The binder covers a largely helical, highly charged face of the regulatory protein RecX from an unclassified Acidobacteriota bacterium. Arginines and acidic residues lie side by side on this surface, interspersed with a few aliphatic side chains. The binder is a nanobody (VHH), and residues are numbered sequentially along each chain, without an antibody numbering scheme. All structures described here, and all gains, losses or lack of change in binding, are computational estimates rather than measurements.

Target sequence (possibly one domain of the protein): MNEIYGHALKLLSARDYTVAKLREKLEAKFGRVPDEVLDRLIRKRFLDDRRFAENYVDKRKNRGAVALREELLARGVEADLAGEILAGSGWPSLPDAVKAKMNDWNLRAPLQSRDAGRLFRALLRLGYDEDAIREEIERLEQ

Starting nanobody: QVQLVESGGGLVQVGGSLRLSCVVSGSGFRNSFMGWYRQAPGKRREMVADISYSGNAEYAGSVKGRFTISRDNAKKTSYLQMNNVKPEDTGVYYCRLLSSTDYWGQGTQVTVSS

Co-folded model of the target and the binder:
């Protein structure tokens, strides 16, 4: 109990974890981890999946909501929580994201093929829908 | 959004029993504590019981042995079974979901009468 709890505090001093990922890390080192260790960490607010998800998203808004959802789930944030956090984070619509990228890259319609391709890949990486991106870019190539 | 809705409050005679329920809607239920707190007029809100997602419960000394907290994780619901109630158990009972932002219900009145 105390050895596992002490190690958990050491891990948490270096970075934040979800409950699931800290359990996984502790189990890899110690085998079975009593629920009381994690409950104590949660009660003391050293572990908090909502805080983890909020901070994770706040620092990475350049990645887009779709990609971030996958990242949150992979890190042990439950699906309902990931959905709520991402919905509340104020993501730009695809038209607004396109406008921002064109402004940042000093692009003007009609787009040349090289710029259209570059813009397409950037928006896809942000997690916007491929068909919606294609429709927007085709409009801009006219 | 997380919302907590209490039910089951009302009038109960000294020595009687009452069961409070709290249904959580929204996210954040997993890996959280559910708690019950109470407040009499002019007094601060005090913990009655809480329970971890794994089912580990803690109780205020004044209710230990008389009250039982439980949770049904599939229904996102916490229960407070109040047995052998006393006049000092009178107050507004609040459900709590412990998170980085504490979530509270609106409260349900429990009145113990002689």
């Amino acid at each position: 109990m105390n050895e596992i709890y002490g190690h958990a505090l050491k891990l948490l001093s270096a970075r934040d974890y979800t409950v699931a990922k800290l359990r996984e890390k502790l189990e890899a080192k110690f085998g079975r981890v009593p629920d009381e260790v994690l409950d104590r960490l949660i009660r003391k607010r050293f572990l908090d999946d909502r805080r983890f998800a909020e901070n994770y998203v706040d620092k990475r808004k350049n990645r887009g909501a779709v990609a971030l959802r996958e990242e949150l789930l992979a890190r042990g944030v439950e699906a309902d929580l990931a959905g709520e956090i991402l919905a509340g984070s104020g993501w730009p619509s695809l038209p607004d994201a396109v406008k921002a990228k064109m402004n940042d890259w000093n692009l003007r319609a009609p787009l040349q093929s090289r710029d259209a391709g570059r813009l397409f890949r950037a928006l896809l990486r942000l997690g916007y829908d491929e068909d919606a991106i294609r429709e927007e870019i085709e409009r801009l190539e006219q | 959004q997380v919302q907590l809705v209490e039910s089951g409050g009302g009038l109960v005679q000294v020595g009687g029993s009452l069961r409070l329920s709290c249904v959580v809607s929204g996210s954040g239920f997993r890996n959280s504590f559910m708690g019950w707190y109470r407040q009499a007029p002019g007094k601060r809100r005090e913990m009655v019981a809480d329970i971890s997602y794994s089912g580990n419960a803690e109780y205020a000394g004044s209710v230990k042995g008389r009250f039982t907290i439980s949770r049904d994780n599939a229904k996102k619901t916490s229960y407070l079974q109040m047995n052998n109630v006393k006049p000092e158990d009178t107050g507004v009972y609040y459900c709590r979901l412990l998170s980085s932002t504490d979530y509270w219900g609106q409260g349900t009145q429990v009145t113990v009468s002689s």

## Design 1: N31S

As for N31S, the binder ends up with weaker predicted binding than the starting design. In CDR1, Asn31 lies against the target's Val19 and hydrogen-bonds to its Asp49. The shorter serine may be unable to reach both, although the variant cannot be placed reliably enough to tell. Asn31 stays.

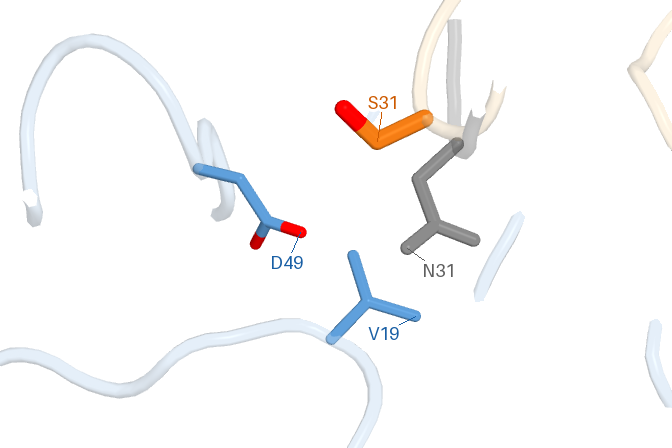
N31S near the target's Val19 and Asp49, with the old side chain in gray, the new one in orange and target residues in blue. Dashes in these pictures mark polar contacts in a single prediction; the description keeps to bonds found in a majority of the models.

## Design 2: R96F, S99R, D102S

The predicted effect of R96F, S99R and D102S on binding is negative. All three original CDR3 residues face the target's Arg45: Arg96 brings a like charge close, Ser99 makes a backbone hydrogen bond, and Asp102 forms a salt bridge. Removing an acid and moving a positive charge within the loop may suit this basic patch poorly, but the binding geometry is uncertain and no one substitution can be blamed. The starting design remains the best so far.

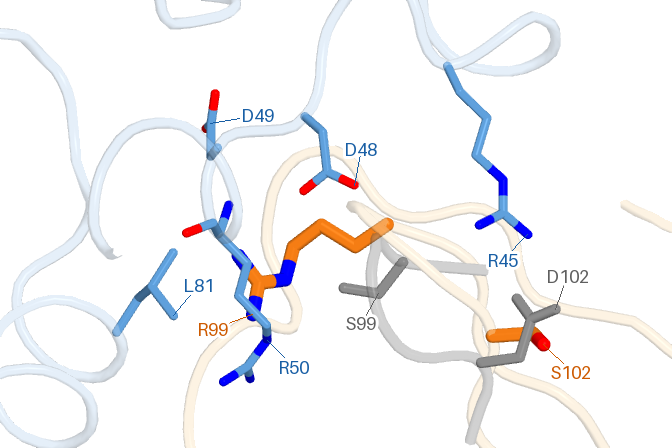
S99R and D102S overlaid on the earlier pose, with the target's Arg45, Asp48, Asp49, Arg50 and Leu81.

## Design 3: D50E, Y103F

With D50E and Y103F, the modelled association with the target seems to improve. In CDR2, Glu50 keeps the salt bridge that Asp50 made with the target's Arg43. In CDR3, Phe103 rests against the target's Arg50, as the tyrosine did. The partners are unchanged, so the contacts do not explain the gain or apportion it. Both substitutions are carried forward.

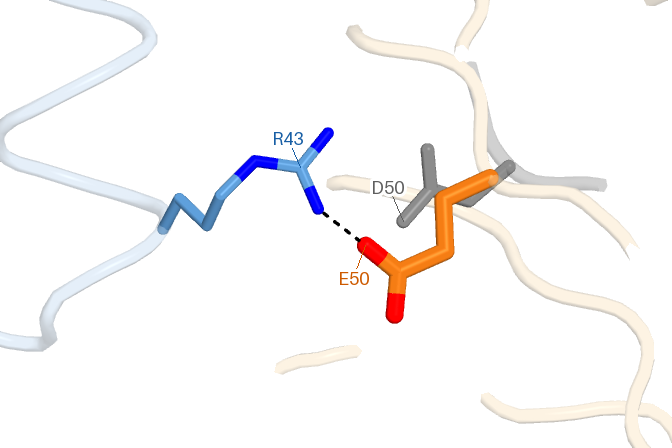
D50E beside the target's Arg43.

## Design 4: G28D

The G28D variant is predicted to be a stronger binder than the best design so far. Gly28 in CDR1 only grazes the target's Arg50 and Glu78, whereas Asp28 sits against Glu78 and Leu81, despite the nearby negative charges of Asp49 and Glu78.

Elsewhere, the binder's Ser27 loses its hydrogen bonds to Arg50 and its contact with Asp80. Its Tyr53 gains contacts with the target's Val19 and Leu38 and a hydrogen bond to Arg23. Added packing and a shifted fit may outweigh the repulsion. Asp28 is retained.

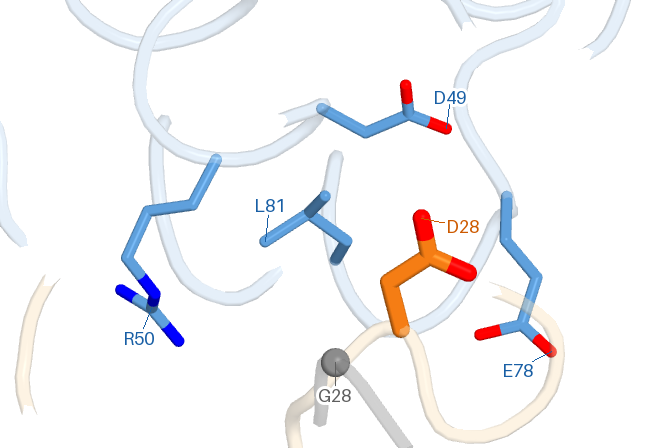
G28D among the target's Asp49, Arg50, Glu78 and Leu81.

## Design 5: E50D

As for E50D, the binder ends up binding far worse in the prediction. This reversion shortens the side chain that pairs with the target's Arg43, and no dependable pose emerges. Aspartate made the same salt bridge in the starting design, so glutamate's extra methylene may simply allow a better geometry. Glu50 stays.

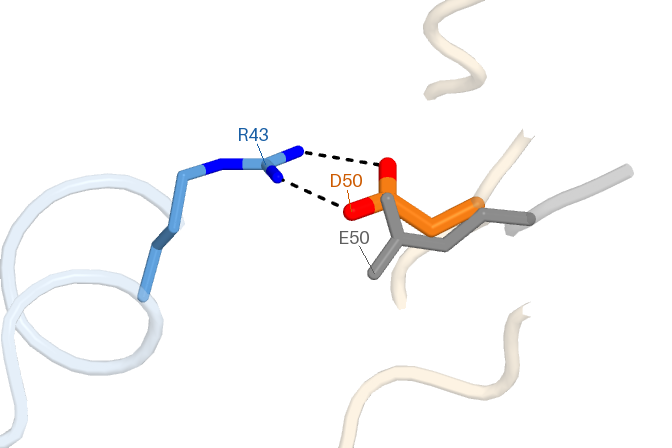
E50D next to the target's Arg43.

## Design 6: F103Y

The computed effect of F103Y on binding is negative. Phe103 lies against the target's Arg50, while the tyrosine makes only marginal contact, and a new hydrogen bond from the binder's Ser100 to Asp48 does not compensate. The hydroxyl may make the ring harder to seat. Phe103 is kept.

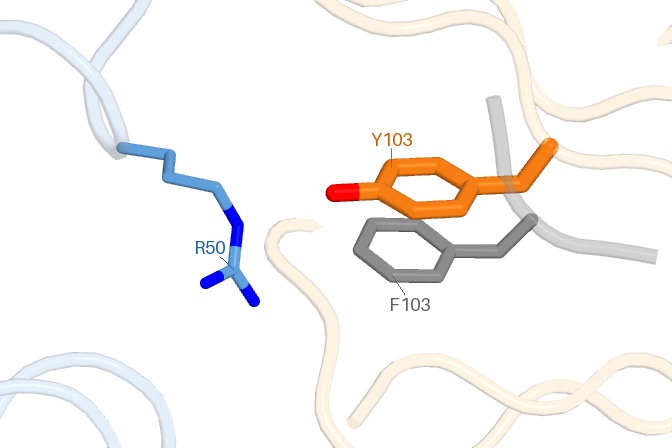
F103Y beside the target's Arg50.

## Design 7: E50D, L98Q

With E50D and L98Q, the predicted association seems to deteriorate sharply. Asp50 still pairs with the target's Arg43. In CDR3, Leu98 only brushed Arg45, whereas Gln98 lies against it and hydrogen-bonds to the backbone of Ile42 and Arg43. CDR1 contacts shift, and the binder's Tyr53 leaves Val19. Because E50D alone causes a large predicted loss, it could account for this one. Neither substitution is kept.

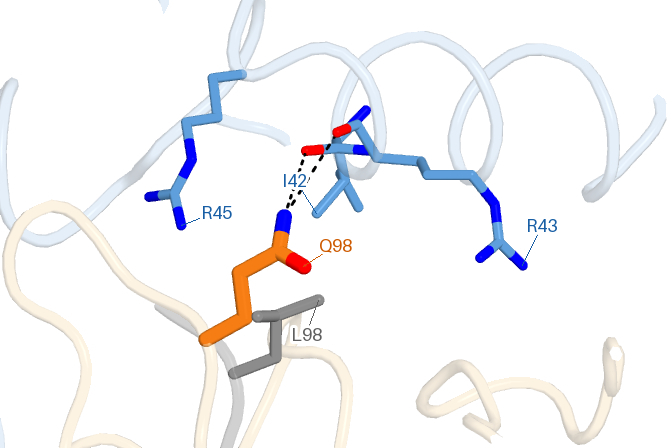
L98Q with the target's Ile42, Arg43 and Arg45.

## Design 8: Y53F

The Y53F variant is computed to be a far weaker binder than the best design so far. Tyr53 in CDR2 contacts the target's Val19, Leu38 and Ile42, hydrogen-bonds to Arg23, and makes a backbone hydrogen bond to Asp39. Phenylalanine lies against Leu38, Asp39 and Ile42 but loses Val19 and the hydrogen bonds. The hydroxyl probably anchors the ring at the polar edge of this hydrophobic patch. Tyr53 stays.

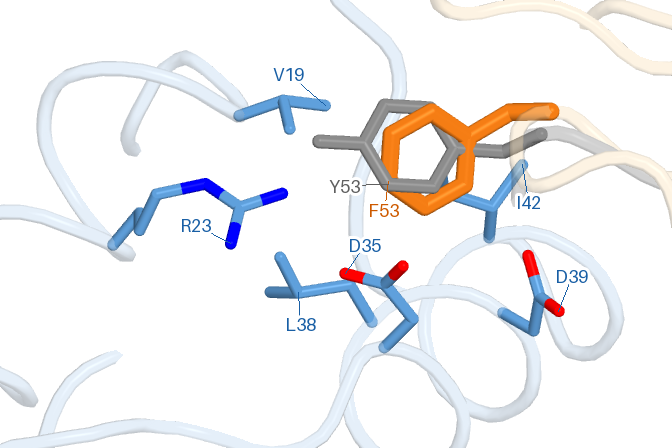
Y53F among the target's Val19, Arg23, Asp35, Leu38, Asp39 and Ile42.

## Design 9: F103D

As for F103D, the binder ends up with poorer predicted binding. An acid might seem a natural partner for the target's Arg50, but Asp103 makes no lasting contact with the target. The binder also loses Ser100's backbone hydrogen bond to Asp48 and Asp102's salt bridge with Arg45. The phenyl ring may therefore help position neighbouring CDR3 residues, and it is retained.

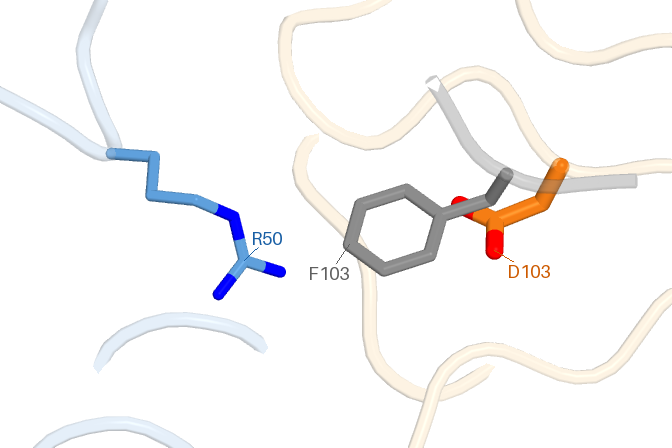
F103D near the target's Arg50.

## Design 10: S32N, E50D, L98Q

The modelled effect of S32N, E50D and L98Q on binding is strongly negative. Ser32 in CDR1 has no persistent target contact, and Asn32 just grazes Ile42. Gln98 again bonds to the backbone of the target's Ile42 and Arg43, and Asp50 keeps the salt bridge. The binder's Tyr53, however, loses Val19 and its hydrogen bond to Arg23. E50D is again a plausible cause, and the best design so far is unchanged.

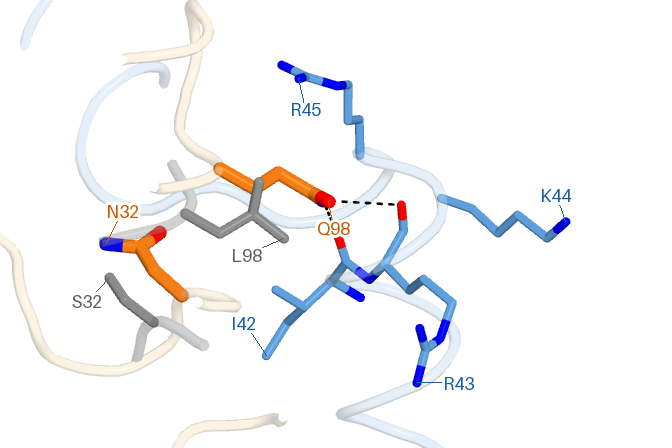
L98Q and S32N with the target's Ile42, Arg43, Lys44 and Arg45.

## Design 11: D102L

With D102L, the computed association seems to deteriorate greatly. Leucine cannot replace the salt bridge from Asp102 to the target's Arg45, and the variant has no well-defined placement. The acid may be especially useful because the binder's own Arg96 is also close to Arg45. Asp102 stays.

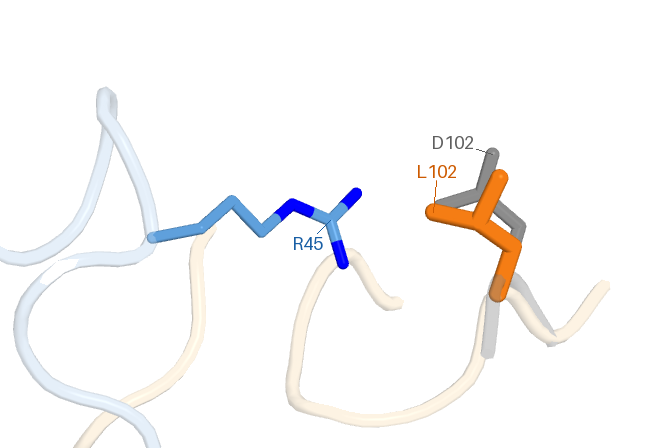
D102L overlaid on the earlier pose, beside the target's Arg45.

## Design 12: D28G, S32N

The variant with D28G and S32N is a weaker predicted binder than the best design so far. Gly28 gives up the packing against the target's Glu78 and Leu81, and Asn32 only skims Ile42. The binder's Ser27 returns to Arg50 and Asp80, while Tyr53 loses Val19, Arg23 and Leu38. This largely reverses the changes in design 4, which points to D28G as the likely cause. Neither substitution is adopted.

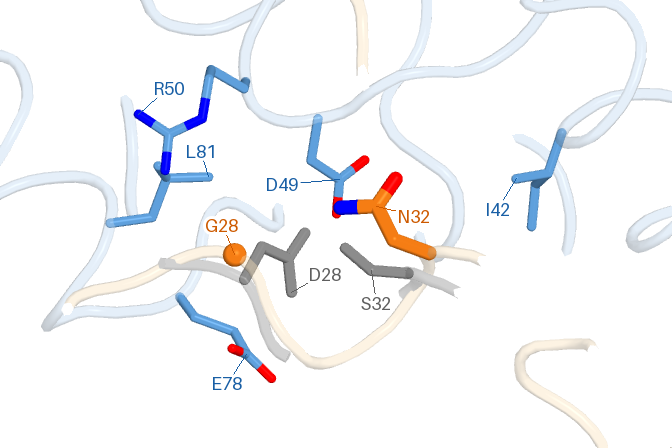
D28G and S32N with the target's Ile42, Asp49, Arg50, Glu78 and Leu81.

## Design 13: D28S, E50D, F103Y

As for D28S, E50D and F103Y, the binder ends up with far weaker modelled binding. The replaced residues contact the target's Glu78 and Leu81, Arg43, and Arg50, respectively, and the new contacts cannot be established. E50D and F103Y are each predicted to be unfavorable alone, so little can be inferred about Ser28. None is carried forward.

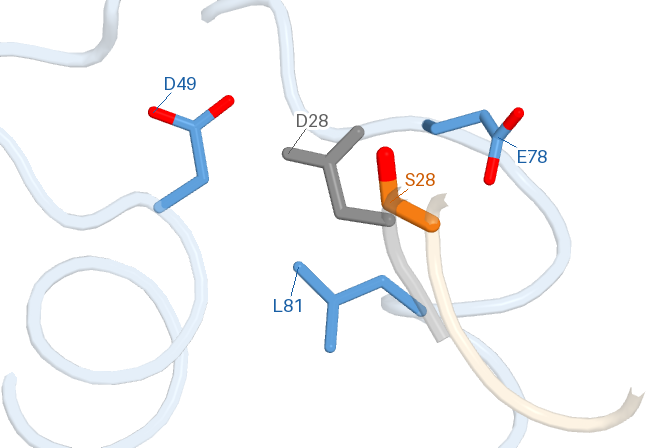
D28S overlaid on the earlier pose, with the target's Asp49, Glu78 and Leu81.

## Design 14: S32N, S52G, L98Q

The predicted effect of S32N, S52G and L98Q on binding is positive. Asn32 has no stable target contact, and Gly52 in CDR2 gives up serine's hydrogen bond to the target's Asp39. Gln98 lies against Arg45 and hydrogen-bonds to the Ile42 backbone, which leucine's side chain cannot do.

The binder's Asn56 switches its hydrogen bond from Asp39 to Glu36, Tyr53 gains contact with Asp35, and Ser27 regains a hydrogen bond to Arg50. Glycine may let CDR2 settle differently, and Gln98 now accompanies Glu50 rather than Asp50, but no substitution is isolated. All three are carried forward.

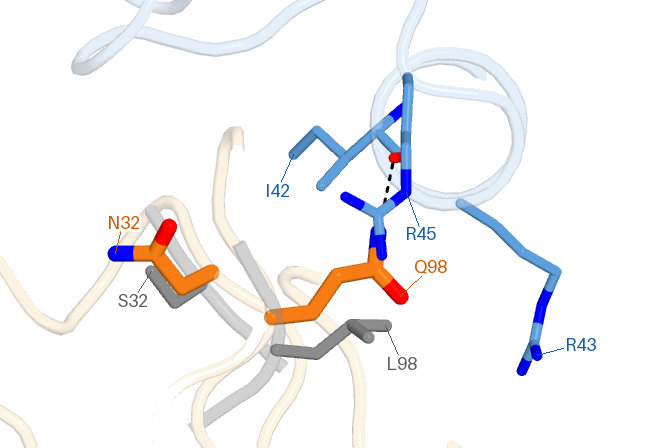
L98Q and S32N near the target's Ile42, Arg43 and Arg45.

## Design 15: S27F, S100A, F103L

With S27F, S100A and F103L, the modelled association seems to deteriorate severely. Ser27 hydrogen-bonds to the target's Arg50, and Phe103 rests against it. Ser100 contacts Arg50 and Arg51, and its backbone bonds to Arg45 and Asp48. Losing two hydroxyls and replacing the ring at 103 may disrupt the fit around Arg50, although the pose is too uncertain to confirm this. All three are discarded.

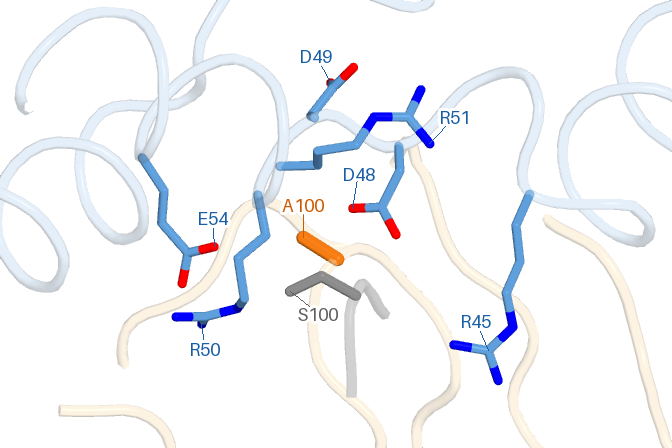
S100A overlaid on the earlier pose, with the target's Arg45, Asp48, Asp49, Arg50, Arg51 and Glu54.

## Design 16: D28G, E50D

The variant with D28G and E50D is expected to be a far weaker binder than the best design so far. Asp50 preserves the salt bridge with the target's Arg43, but Gly28 loses the packing against Glu78 and Leu81. The binder's Ser27 picks up Asp80 and Leu81, while Tyr53 loses Val19, Asp35 and its hydrogen bond to Arg23. Both reversions may contribute, and neither is kept.

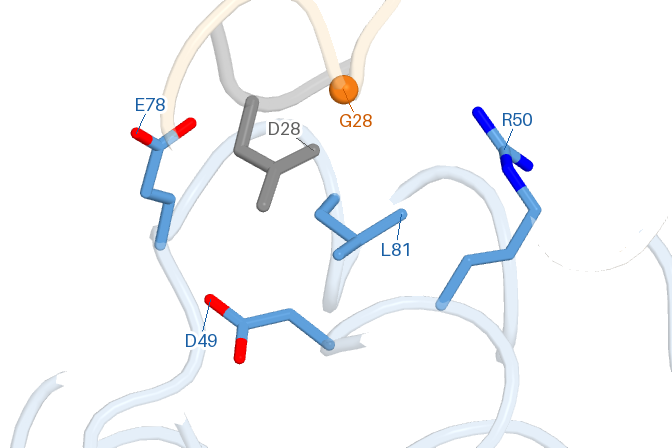
D28G with the target's Asp49, Arg50, Glu78 and Leu81.

## Design 17: G52H, Y53W, Q98E

As for G52H, Y53W and Q98E, the binder ends up predicted to bind far worse. Histidine adds bulk where Gly52 skirts the target's Asp39, and tryptophan lacks the hydroxyl that Tyr53 offers Arg23. Glutamate cannot donate the hydrogen bond that Gln98 makes to the Ile42 backbone. Any of these could matter, and no trustworthy pose is available to distinguish them. The best design so far stands.

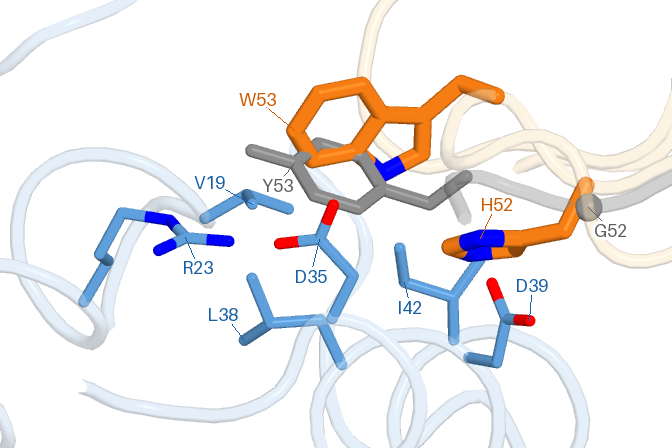
Y53W and G52H overlaid on the earlier pose, with the target's Val19, Arg23, Asp35, Leu38, Asp39 and Ile42.

## Design 18: D28G

The computed effect of D28G on binding is strongly negative. Gly28 only brushes the target's Arg50 and Leu81, and the binder's Ser27 again picks up Asp80 and Leu81. Lost are Tyr53's contact with Asp35, Asn56's hydrogen bond to Glu36, and a salt bridge from framework Lys76 to Glu78. The knock-on changes differ among the Gly28 variants, but all suggest that Asp28 influences how the whole binder sits. It is retained.

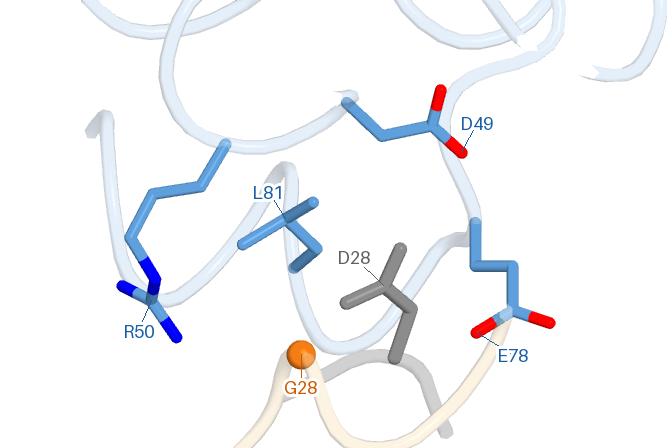
D28G alone, shown with the target's Asp49, Arg50, Glu78 and Leu81.

## The final design

Design 14 is the best overall, carrying G28D, S32N, D50E, S52G, L98Q and Y103F. It is predicted to bind far better than the starting design, with moderate confidence in the modelled interface.

Final nanobody: QVQLVESGGGLVQVGGSLRLSCVVSGSDFRNNFMGWYRQAPGKRREMVAEIGYSGNAEYAGSVKGRFTISRDNAKKTSYLQMNNVKPEDTGVYYCRLQSSTDFWGQGTQVTVSS

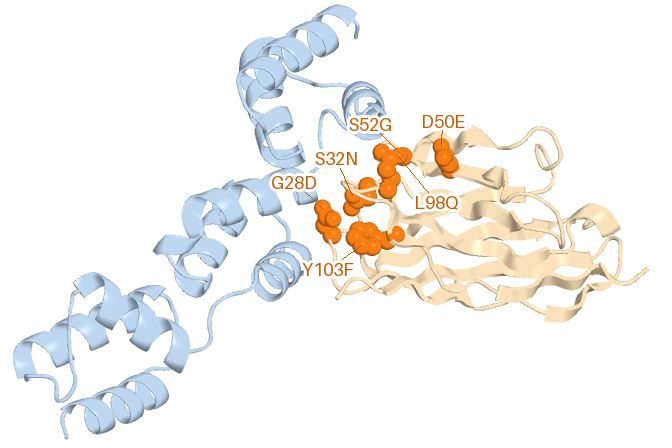
The whole final complex, with the target in pale blue, the binder in pale orange and side chains that differ from the start as orange spheres.

## What this target wants from a binder

The predictions favor acids opposite two target arginines: glutamate at binder position 50 for Arg43, and aspartate at 102 for Arg45. They favor tyrosine at 53, with its ring on Val19, Leu38 and Ile42 and its hydroxyl toward Arg23, and phenylalanine at 103 against Arg50. In CDR1, they favor Asp28 against Glu78 and Leu81, despite the acidic surroundings, and Asn31 beside Val19 and Asp49. Asn32, Gly52 and Gln98 are supported only as a group, with glutamine supplying a hydrogen bond to the target's backbone.

The predictions argue against shortening Glu50 or Asn31, removing the Tyr53 hydroxyl, replacing Asp102 with leucine, restoring Gly28, or placing tyrosine or aspartate at 103. On this surface, charge pairing alone is an incomplete guide, and side-chain length and packing appear to matter as well.